Engineer: A proline flanked by two aspartates stands out in a loop of this target, a bacterial flavodoxin family protein. We have an 87-residue minibinder to go with it.

The target sequence is: MKILGIACSPRKNKTTAAAVKAALAAAKDAAPGVKTQLIELAGLDVKGCVACGKCMKKPECAHKDDFMKVLVPALMDPDLAGVIVGSPVYFQGMTWLAKIFFDRAVLLRRNGFILRDKVAGAISVGNARNGGQELTLQAMHAAMLCQDMIVVSDGRPSAHLGGTLINTKNSIEGDDMGLATARGTGARVAQVAAMIQASRA

The starting binder is: GEDDEEDEKEVEKVIRRFLRRANKKFSKGASKKKDKKIFKLLKRKFRRTKKYGQTVARFAAWLDVIVNSFDKKQYKKFLDYLEDDDN

Structure prediction before any mutation:
């Protein structure tokens, strides 16, 4: 089974990507046969949804961009079992990139609820502890629930809303508490995905 | 069962259609041997994922997105992905 991580920062290979990578590494260790993939939205050509309705009956979009070329093929992969979405906190919410991803992902819902029963975990990186991470996670959870996904916590011992990390000078390496929540989220995604797969086997 | 056998026949039609469309778009002078290999890999992927809830219709839609959206470089990476046991 495959767990896909999506880093929704406009900055490539920074703290959000690092947090999602930590979660993916923990997911790979948490259940047998887990494979991982990371997609960073930084540097991709992803345009905002224009509400044209073209995706109502077919998985097609008016935009012929990297959402269609990169994200949709990965999200429609038959081996996909879970998705981990990471966003920095931008003004007490997700980035515009994360919002574009969730808006454009309506294509998957419209075409058979492709993400139904896939496990979802959320990760957010702020500039301070209690710096809007929870509000950002809740907004992402709402979008995930609209895909009929199974949303998980960051697991024991914290078992809160997912990954809550602090960016200090472009690093999360000193944030042991935050890294534990990112890893816990990844592990929970993989564990719940494995339970679902076992119940169908 | 009878439904599993019908799905097997339908997915084979889906994969053959995919290979015709992909060869037309990405590969001039495609070989019969290469097509046979890709067919086996896709059929194995469908069989493995069917027991976890994959359907012929969803599998077909995924292959359609690949043909419609990929360039040659992405299609080559996709073929490598199908061959690699790590994926």
């Amino acid at each position: 089974m495959k767990i896909l991580g999506i880093a929704c920062s406009p900055r490539k290979n920074k703290t959000t990507a690092a947090a999602v990578k930590a979660a993916l590494a923990a997911a790979k260790d948490a259940a047998p046969g887990v494979k991982t993939q990371l997609i960073e939205l930084a540097g991709l050509d992803v345009k905002g949804c224009v509400a044209c309705g073209k995706c109502m009956k077919k998985p097609e979009c008016a935009h012929k961009d990297d959402f269609m070329k990169v994200l949709v093929p990965a999200l429609m992969d038959p081996d996909l079992a879970g998705v981990i979405v990471g966003s920095p906190v931008y003004f007490q919410g997700m980035t515009w990139l994360a919002k574009i991803f969730f808006d454009r992902a309506v294509l998957l819902r419209r075409n058979g609820f492709i993400l139904r029963d896939k496990v979802a975990g959320a990760i957010s990186v702020g500039n301070a502890r209690n710096g809007g991470q929870e509000l950002t996670l809740q907004a992402m959870h709402a979008a995930m629930l609209c895909q009929d996904m199974i949303v998980v916590s960051d697991g024991r011992p914290s078992a809160h809303l997912g990954g809550t990390l602090i960016n200090t000078k472009n690093s999360i390496e000193g944030d042991d508490m935050g890294l534990a929540t990112a890893r816990g989220t990844g592990a929970r995604v993989a564990q719940v995905a494995a339970m679902i797969q076992a119940s169908r086997a | 069962g009878e439904d599993d056998e019908e799905d097997e026949k339908e997915v084979e039609k889906v994969i053959r259609r995919f290979l015709r469309r992909a060869n037309k778009k990405f590969s001039k002078g495609a070989s019969k041997k290469k097509d046979k290999k890709i067919f086996k890999l896709l059929k194995r992927k469908f069989r493995r994922t069917k027991k976890y809830g994959q359907t012929v219709a969803r599998f077909a839609a995924w292959l359609d997105v690949i043909v419609n959206s990929f360039d040659k470089k992405q299609y080559k990476k996709f073929l490598d992905y199908l061959e690699d046991d790590d994926n």

How does the pair fit together?

Analyst: The structures and all the effects we discuss are computed, with none measured by experiment. That proline is the target's Pro78, and the binder surrounds it with Lys45, Thr49, Gln54, Phe59 and Trp62. The target's Asp77 and Asp79 attract positive side chains from the binder's second helix. Nearby, its Pro59, Val72, Pro73 and Met76 offer a nonpolar surface to the third helix.

Engineer: We begin with Asp86Gln, in the binder's fourth helix. The aspartate has a salt bridge and a backbone hydrogen bond with the target's Lys35. What happens?

Analyst: The predicted effect is positive, and this becomes the running best. Gln86 has no lasting contact with the target, so the contacts don't explain the gain. Shedding a negative charge near an acidic patch might help, but that is a guess.

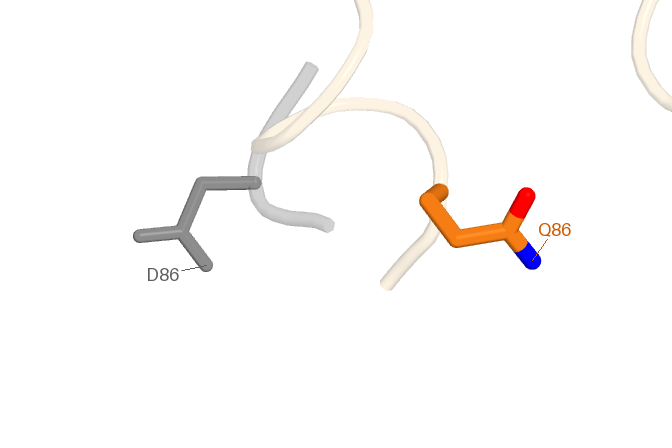
Asp86Gln with the old binder overlaid on the new pose, the old side chain gray and the new one orange; target residues, blue in these close-ups, are too distant to appear. Here and below, any dashes link polar atoms that lie close in one sampled model; the text counts only contacts that most of the models share.

Engineer: What about Ala61Met, in the third helix? The alanine only grazes the target's Pro59 and Met76.

Analyst: The modelled interface improves, so Met61 is carried forward. It rests against both residues and reaches the target's Asn111. A larger nonpolar side chain probably fills space that alanine leaves empty, especially beside Met76.

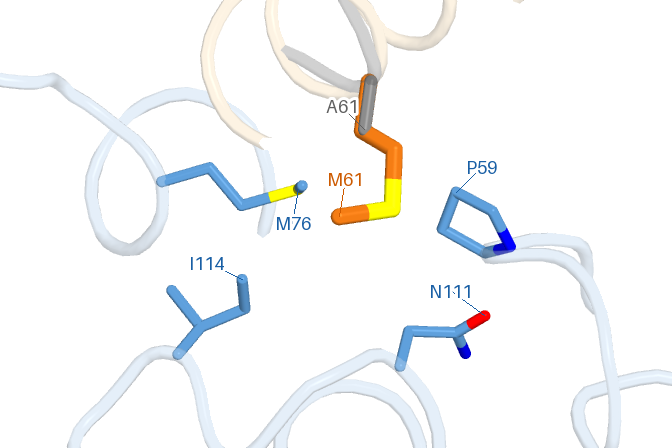
Ala61Met with the target's Pro59, Met76, Asn111 and Ile114.

Engineer: Arg48 in the second helix forms a salt bridge with the target's Asp79. How does Arg48Ala fare?

Analyst: It is inferior by the score, and the arginine stays. Ala48 makes no persistent contact. The likely cost is the removal of a long, positive side chain near the target's aspartates, whether or not that particular bridge is essential.

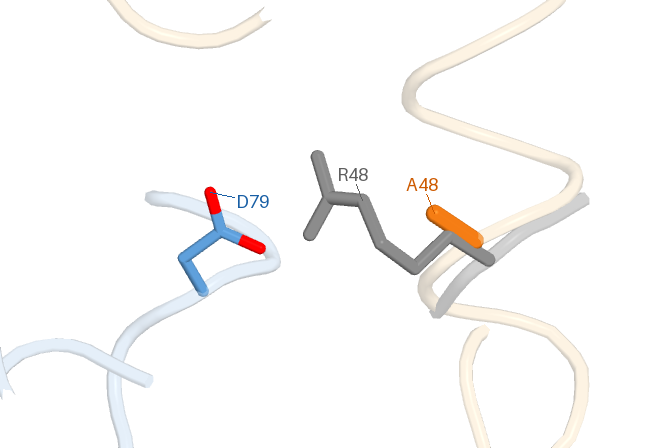
Arg48Ala with the target's Asp79.

Engineer: Now Tyr52His+Gln74His. The binder's Tyr52 lies against the target's Gln197 and Ala201, with a backbone hydrogen bond to Arg200. Gln74, in the fourth helix, hydrogen-bonds to the backbone of the target's Lys69.

Analyst: The pair gives a predicted gain and joins the running best. His52 keeps the packing and trades the Arg200 bond for hydrogen bonds to Gln197, including its backbone. His74 leans on Lys69, while the binder's Ser69 and Phe70 pick up the target's Met68 and Lys69, respectively. Histidine can both pack and hydrogen-bond, which may suit these polar edges, but neither mutation can be credited alone.

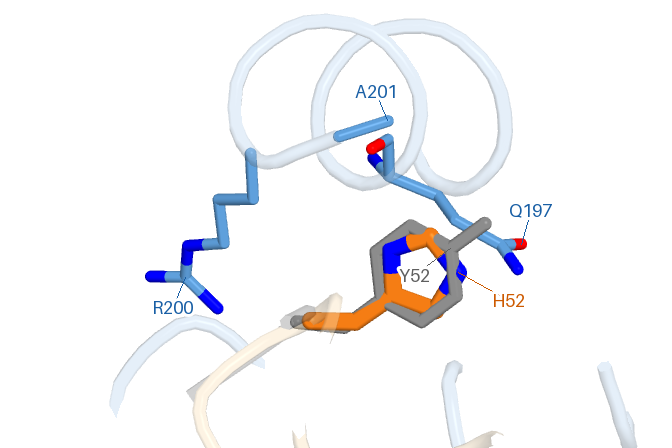
Tyr52His with the target's Gln197, Arg200 and Ala201.

Engineer: Next is Asp85Phe. This binder aspartate has a salt bridge and a backbone hydrogen bond with the target's Lys35, and sits near the like charge of Asp79.

Analyst: There is a large predicted loss, and Asp85 is retained. The binder can no longer be placed with confidence, so there are no new contacts to interpret. A bulky, nonpolar ring may be a poor match for such a charged neighborhood.

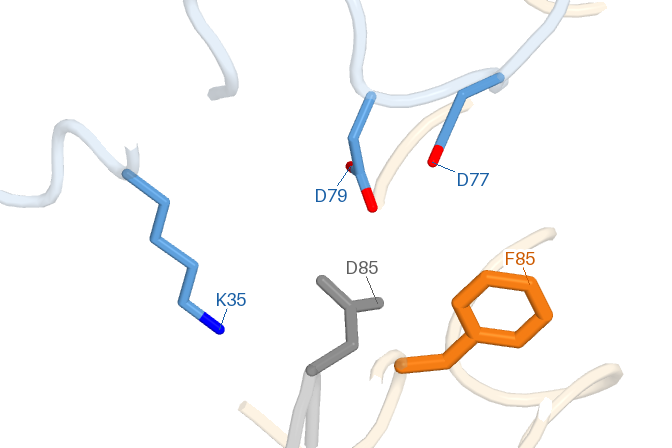
Asp85Phe with the target's Lys35, Asp77 and Asp79.

Engineer: And Met61Tyr+Ser69Ala, both in the third helix? Met61 currently touches the target's Pro59 and Met76, and Ser69 touches its Met68.

Analyst: The modelled interface deteriorates sharply, so both are dropped. Tyr61 meets Met76 and Asn111 but loses Pro59, while Ala69 still touches Met68. Farther away, the binder's Arg48 loses its salt bridge, and His52 loses Ala201 and its bond to the Gln197 backbone, although Gln86 gains a backbone bond to Lys35. The rigid ring may be pushing the binder out of position, but the loss of the serine hydroxyl could also contribute.

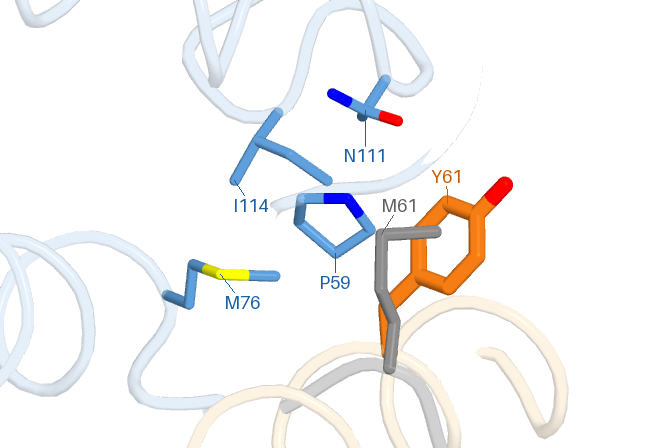
Met61Tyr with the target's Pro59, Met76, Asn111 and Ile114.

Engineer: Gln54Met+Phe70Met alters two binder loops. Gln54 sits against the target's Pro78, and Phe70 against Lys69 and Pro73. What is the result?

Analyst: This design is superior by the score and takes over as the running best. Met54 covers Pro78, and Met70 keeps Pro73 while releasing Lys69. That lysine now forms a salt bridge with the binder's Asp71, and His52 slips off Ala201. Flexible, nonpolar methionines plausibly fit proline rings well, and the new bridge may help, but the two mutations' shares can't be separated.

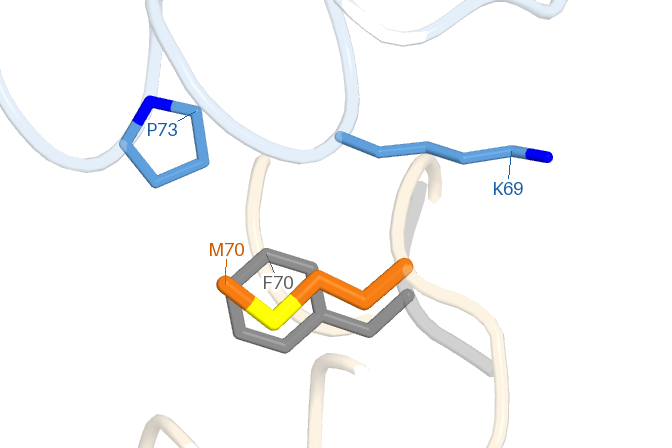
Phe70Met with the target's Lys69 and Pro73.

Engineer: What does Glu8Leu+Arg16Lys do? Both lie in the binder's first helix, with no regular contact with the target.

Analyst: Predicted binding is essentially unchanged, and neither is adopted. Leu8 and Lys16 are also out of contact, which probably explains why their chemistry matters so little here.

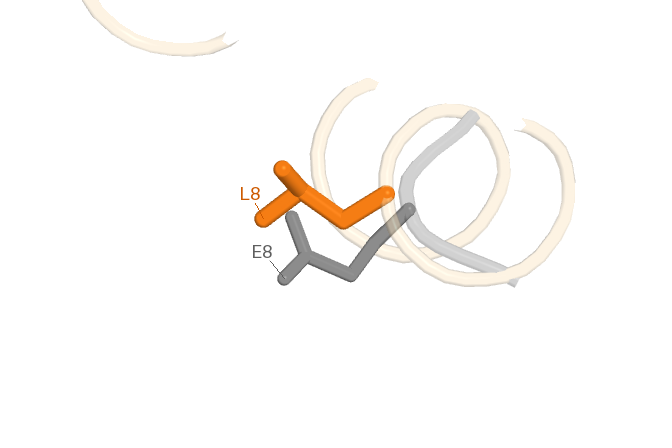
Glu8Leu, with no target residue near enough to show.

Engineer: Consider Lys51Tyr+Met70Asp. The binder's Lys51 just brushes the target's Arg200 and Ala201, while Met70 rests on Pro73.

Analyst: The predicted effect is negative, so the running best stands. Tyr51 settles against Ala201, but Asp70 holds no contact. The binder's Ser69 also loses Met68, while Asp71 gains packing against the target's Lys69. A short, charged side chain is probably a poor cover for Pro73, though the tyrosine may share the blame.

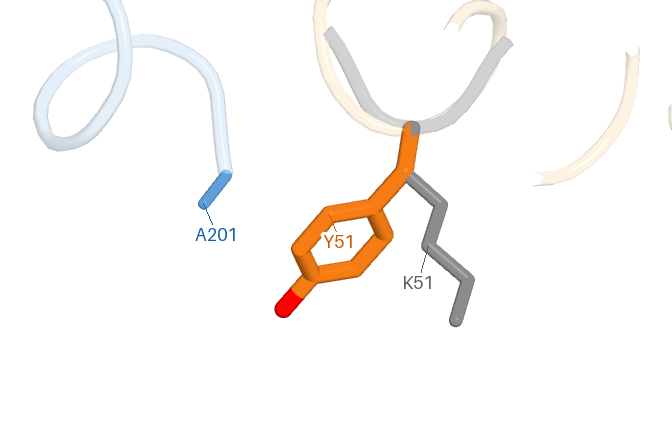
Lys51Tyr with the target's Ala201.

Engineer: Arg58, in the third helix, hydrogen-bonds to the backbone of the target's Gly112 and lies along Ile114. What follows from Arg58Lys?

Analyst: The two are about level by the score, and Arg58 remains. Lys58 makes only glancing contact with Gly112. The arginine's interactions look useful, yet they apparently add little that a lysine can't supply.

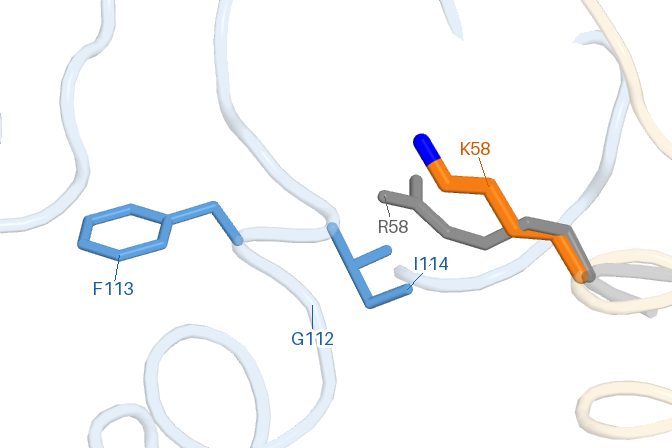
Arg58Lys with the target's Gly112, Phe113 and Ile114.

Engineer: How about Lys40Arg, at a second-helix position with no stable target contact?

Analyst: The predicted effect is neutral, and the mutation is set aside. Arg40 keeps the same charge and likewise finds no partner on the target.

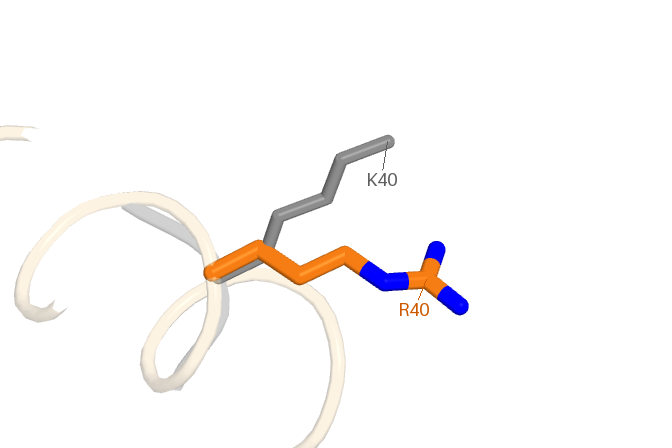
Lys40Arg, with no target residue close enough to draw.

Engineer: In the same helix, Ile38 isn't engaged with the target either. Does Ile38Val matter?

Analyst: The modelled interface holds steady, and Ile38 stays. Val38 also lies clear of the target, so trimming one carbon presumably leaves the binding surface as it was.

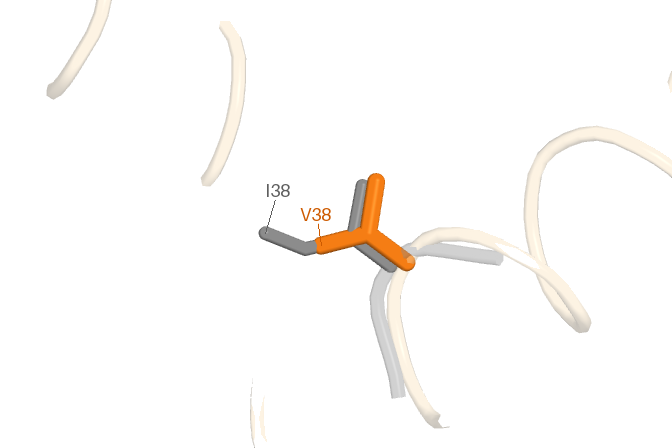
Ile38Val, with no target residue in range.

Engineer: Then Met61Val+Asp85Glu. Met61 packs against the target's Pro59 and Met76, and Asp85 has its bonds to Lys35, with Asp79 nearby.

Analyst: There is no clear predicted gain or loss, and the pair isn't kept. Val61 retains only Met76. Glu85 gives up the Lys35 bonds and lies near the like charges of Asp77 and Asp79. Unless the mutations offset each other, modest nonpolar bulk seems sufficient at 61. It also suggests that phenylalanine's trouble at 85 goes beyond losing Lys35.

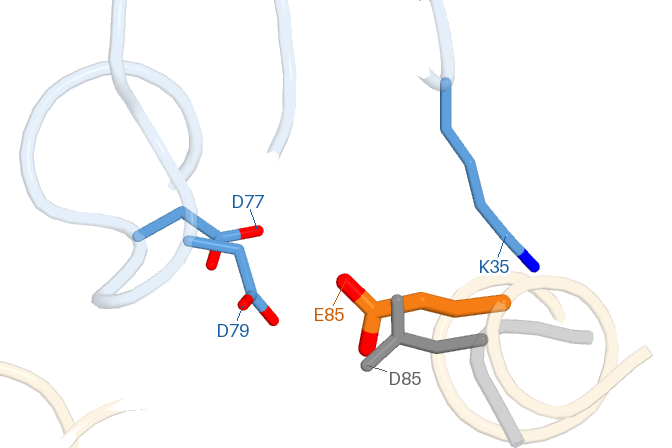
Asp85Glu with the target's Lys35, Asp77 and Asp79.

Engineer: Tyr81, in the fourth helix, both packs against and hydrogen-bonds to the target's Asp77. What does Tyr81Gln bring?

Analyst: Predicted binding stays about the same, so the running best keeps its tyrosine. Gln81 leaves Asp77 and only skims the target's Lys2. The binder's Asp85 switches its salt bridge from Lys35 to Lys2 and now lies near Asp77 instead of Asp79. This end of the binder seems able to rearrange among the available charges at little cost.

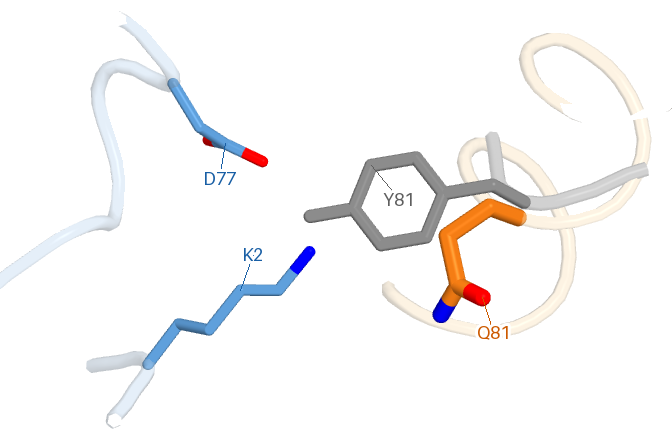
Tyr81Gln with the target's Lys2 and Asp77.

Engineer: And Arg48Lys+Asn87Lys? Arg48 bridges to the target's Asp79, while Asn87, at the binder's tip, hardly reaches Lys35.

Analyst: The predicted effect is negligible, and neither carries forward. Lys87 is just as marginal a contact, and Lys48 forms no lasting bridge. Set beside the alanine result, this hints that positive charge or length at 48 matters more than a fixed pairing, although the second mutation clouds the comparison.

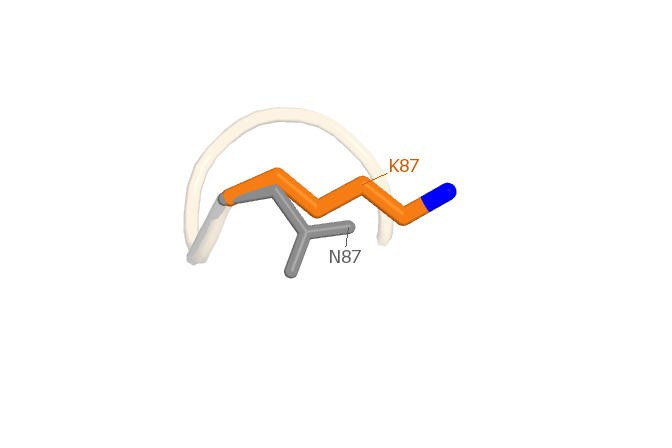
Asn87Lys, with no target residue near enough to appear.

Engineer: Asp3Ser removes a charge from the first helix, where the aspartate has no settled target contact. Any effect?

Analyst: By the score it is roughly a tie, so Asp3 is kept. Ser3 is also uninvolved, and this charge is probably too remote to count.

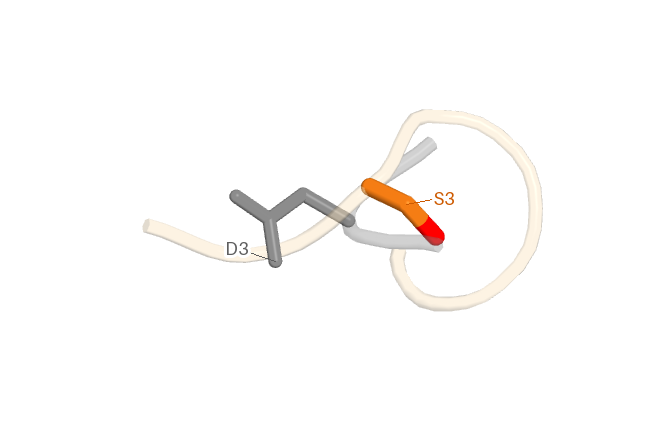
Asp3Ser, with no target residue close enough to show.

Engineer: What about Val11Ala, in that same helix? The valine has no sustained contact with the target.

Analyst: Predicted binding is much the same, and the valine stays. Ala11 makes no contact either, consistent with this helix lying outside the interface.

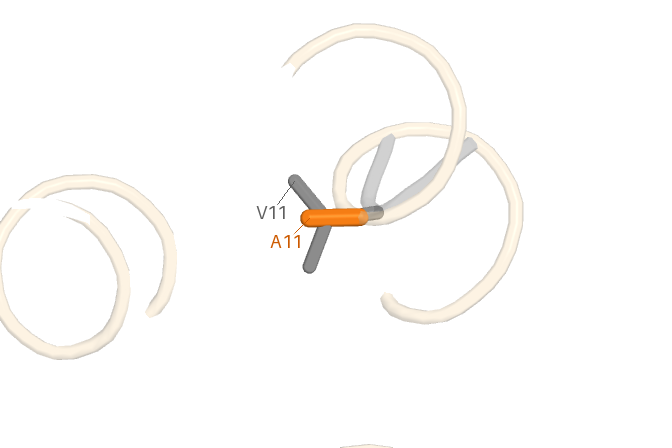
Val11Ala, with no target residue within drawing distance.

Engineer: Which design comes out best overall?

Analyst: The one from round seven, carrying Tyr52His+Gln54Met+Ala61Met+Phe70Met+Gln74His+Asp86Gln. It is far superior to the start by the score, and its interface is predicted with confidence.

Its sequence is: GEDDEEDEKEVEKVIRRFLRRANKKFSKGASKKKDKKIFKLLKRKFRRTKKHGMTVARFAMWLDVIVNSMDKKHYKKFLDYLEDDQN

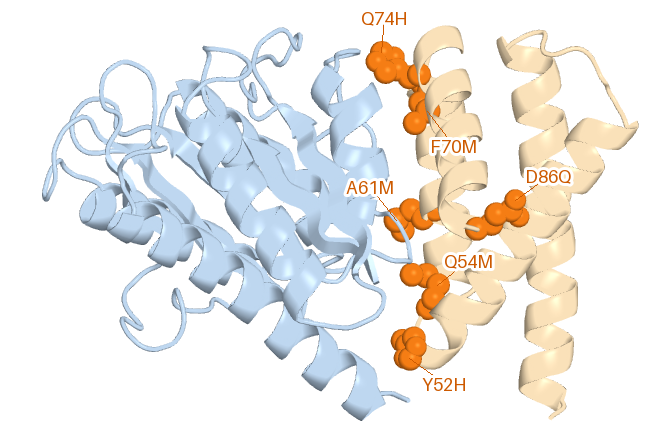
The whole final complex, with the target pale blue, the binder pale orange and side chains that differ from the start as orange spheres.

Engineer: So what does this target want from a binder?

Analyst: The predictions favor nonpolar cover over its prolines and Met76. The binder's Trp62 and Val65 sit at the center, with Thr49, Met54 and Phe59 around Pro78 and Met70 on Pro73. Of these, only positions 54 and 70 are varied here, so the case for the others rests on contacts alone. Position 61 prefers a medium-sized nonpolar side chain, with methionine a predicted gain over alanine.

Around that center, the predictions favor long, positive side chains at binder positions 45 and 48, facing the target's Asp77 and Asp79. Histidines at 52 and 74, judged as a pair, suit the target's Gln197 and Lys69, and the binder's Asp71 supplies a partner for that lysine. Neutral glutamine is preferred to aspartate at 86. Positions 58 and 81 tolerate the polar replacements tried, and the mutations away from the interface offer nothing.

The choices to avoid are alanine at 48 and phenylalanine at 85, where either acidic residue appears acceptable. Tyrosine at 61 and aspartate at 70 are also suspect, though each comes paired with another mutation in its predicted loss.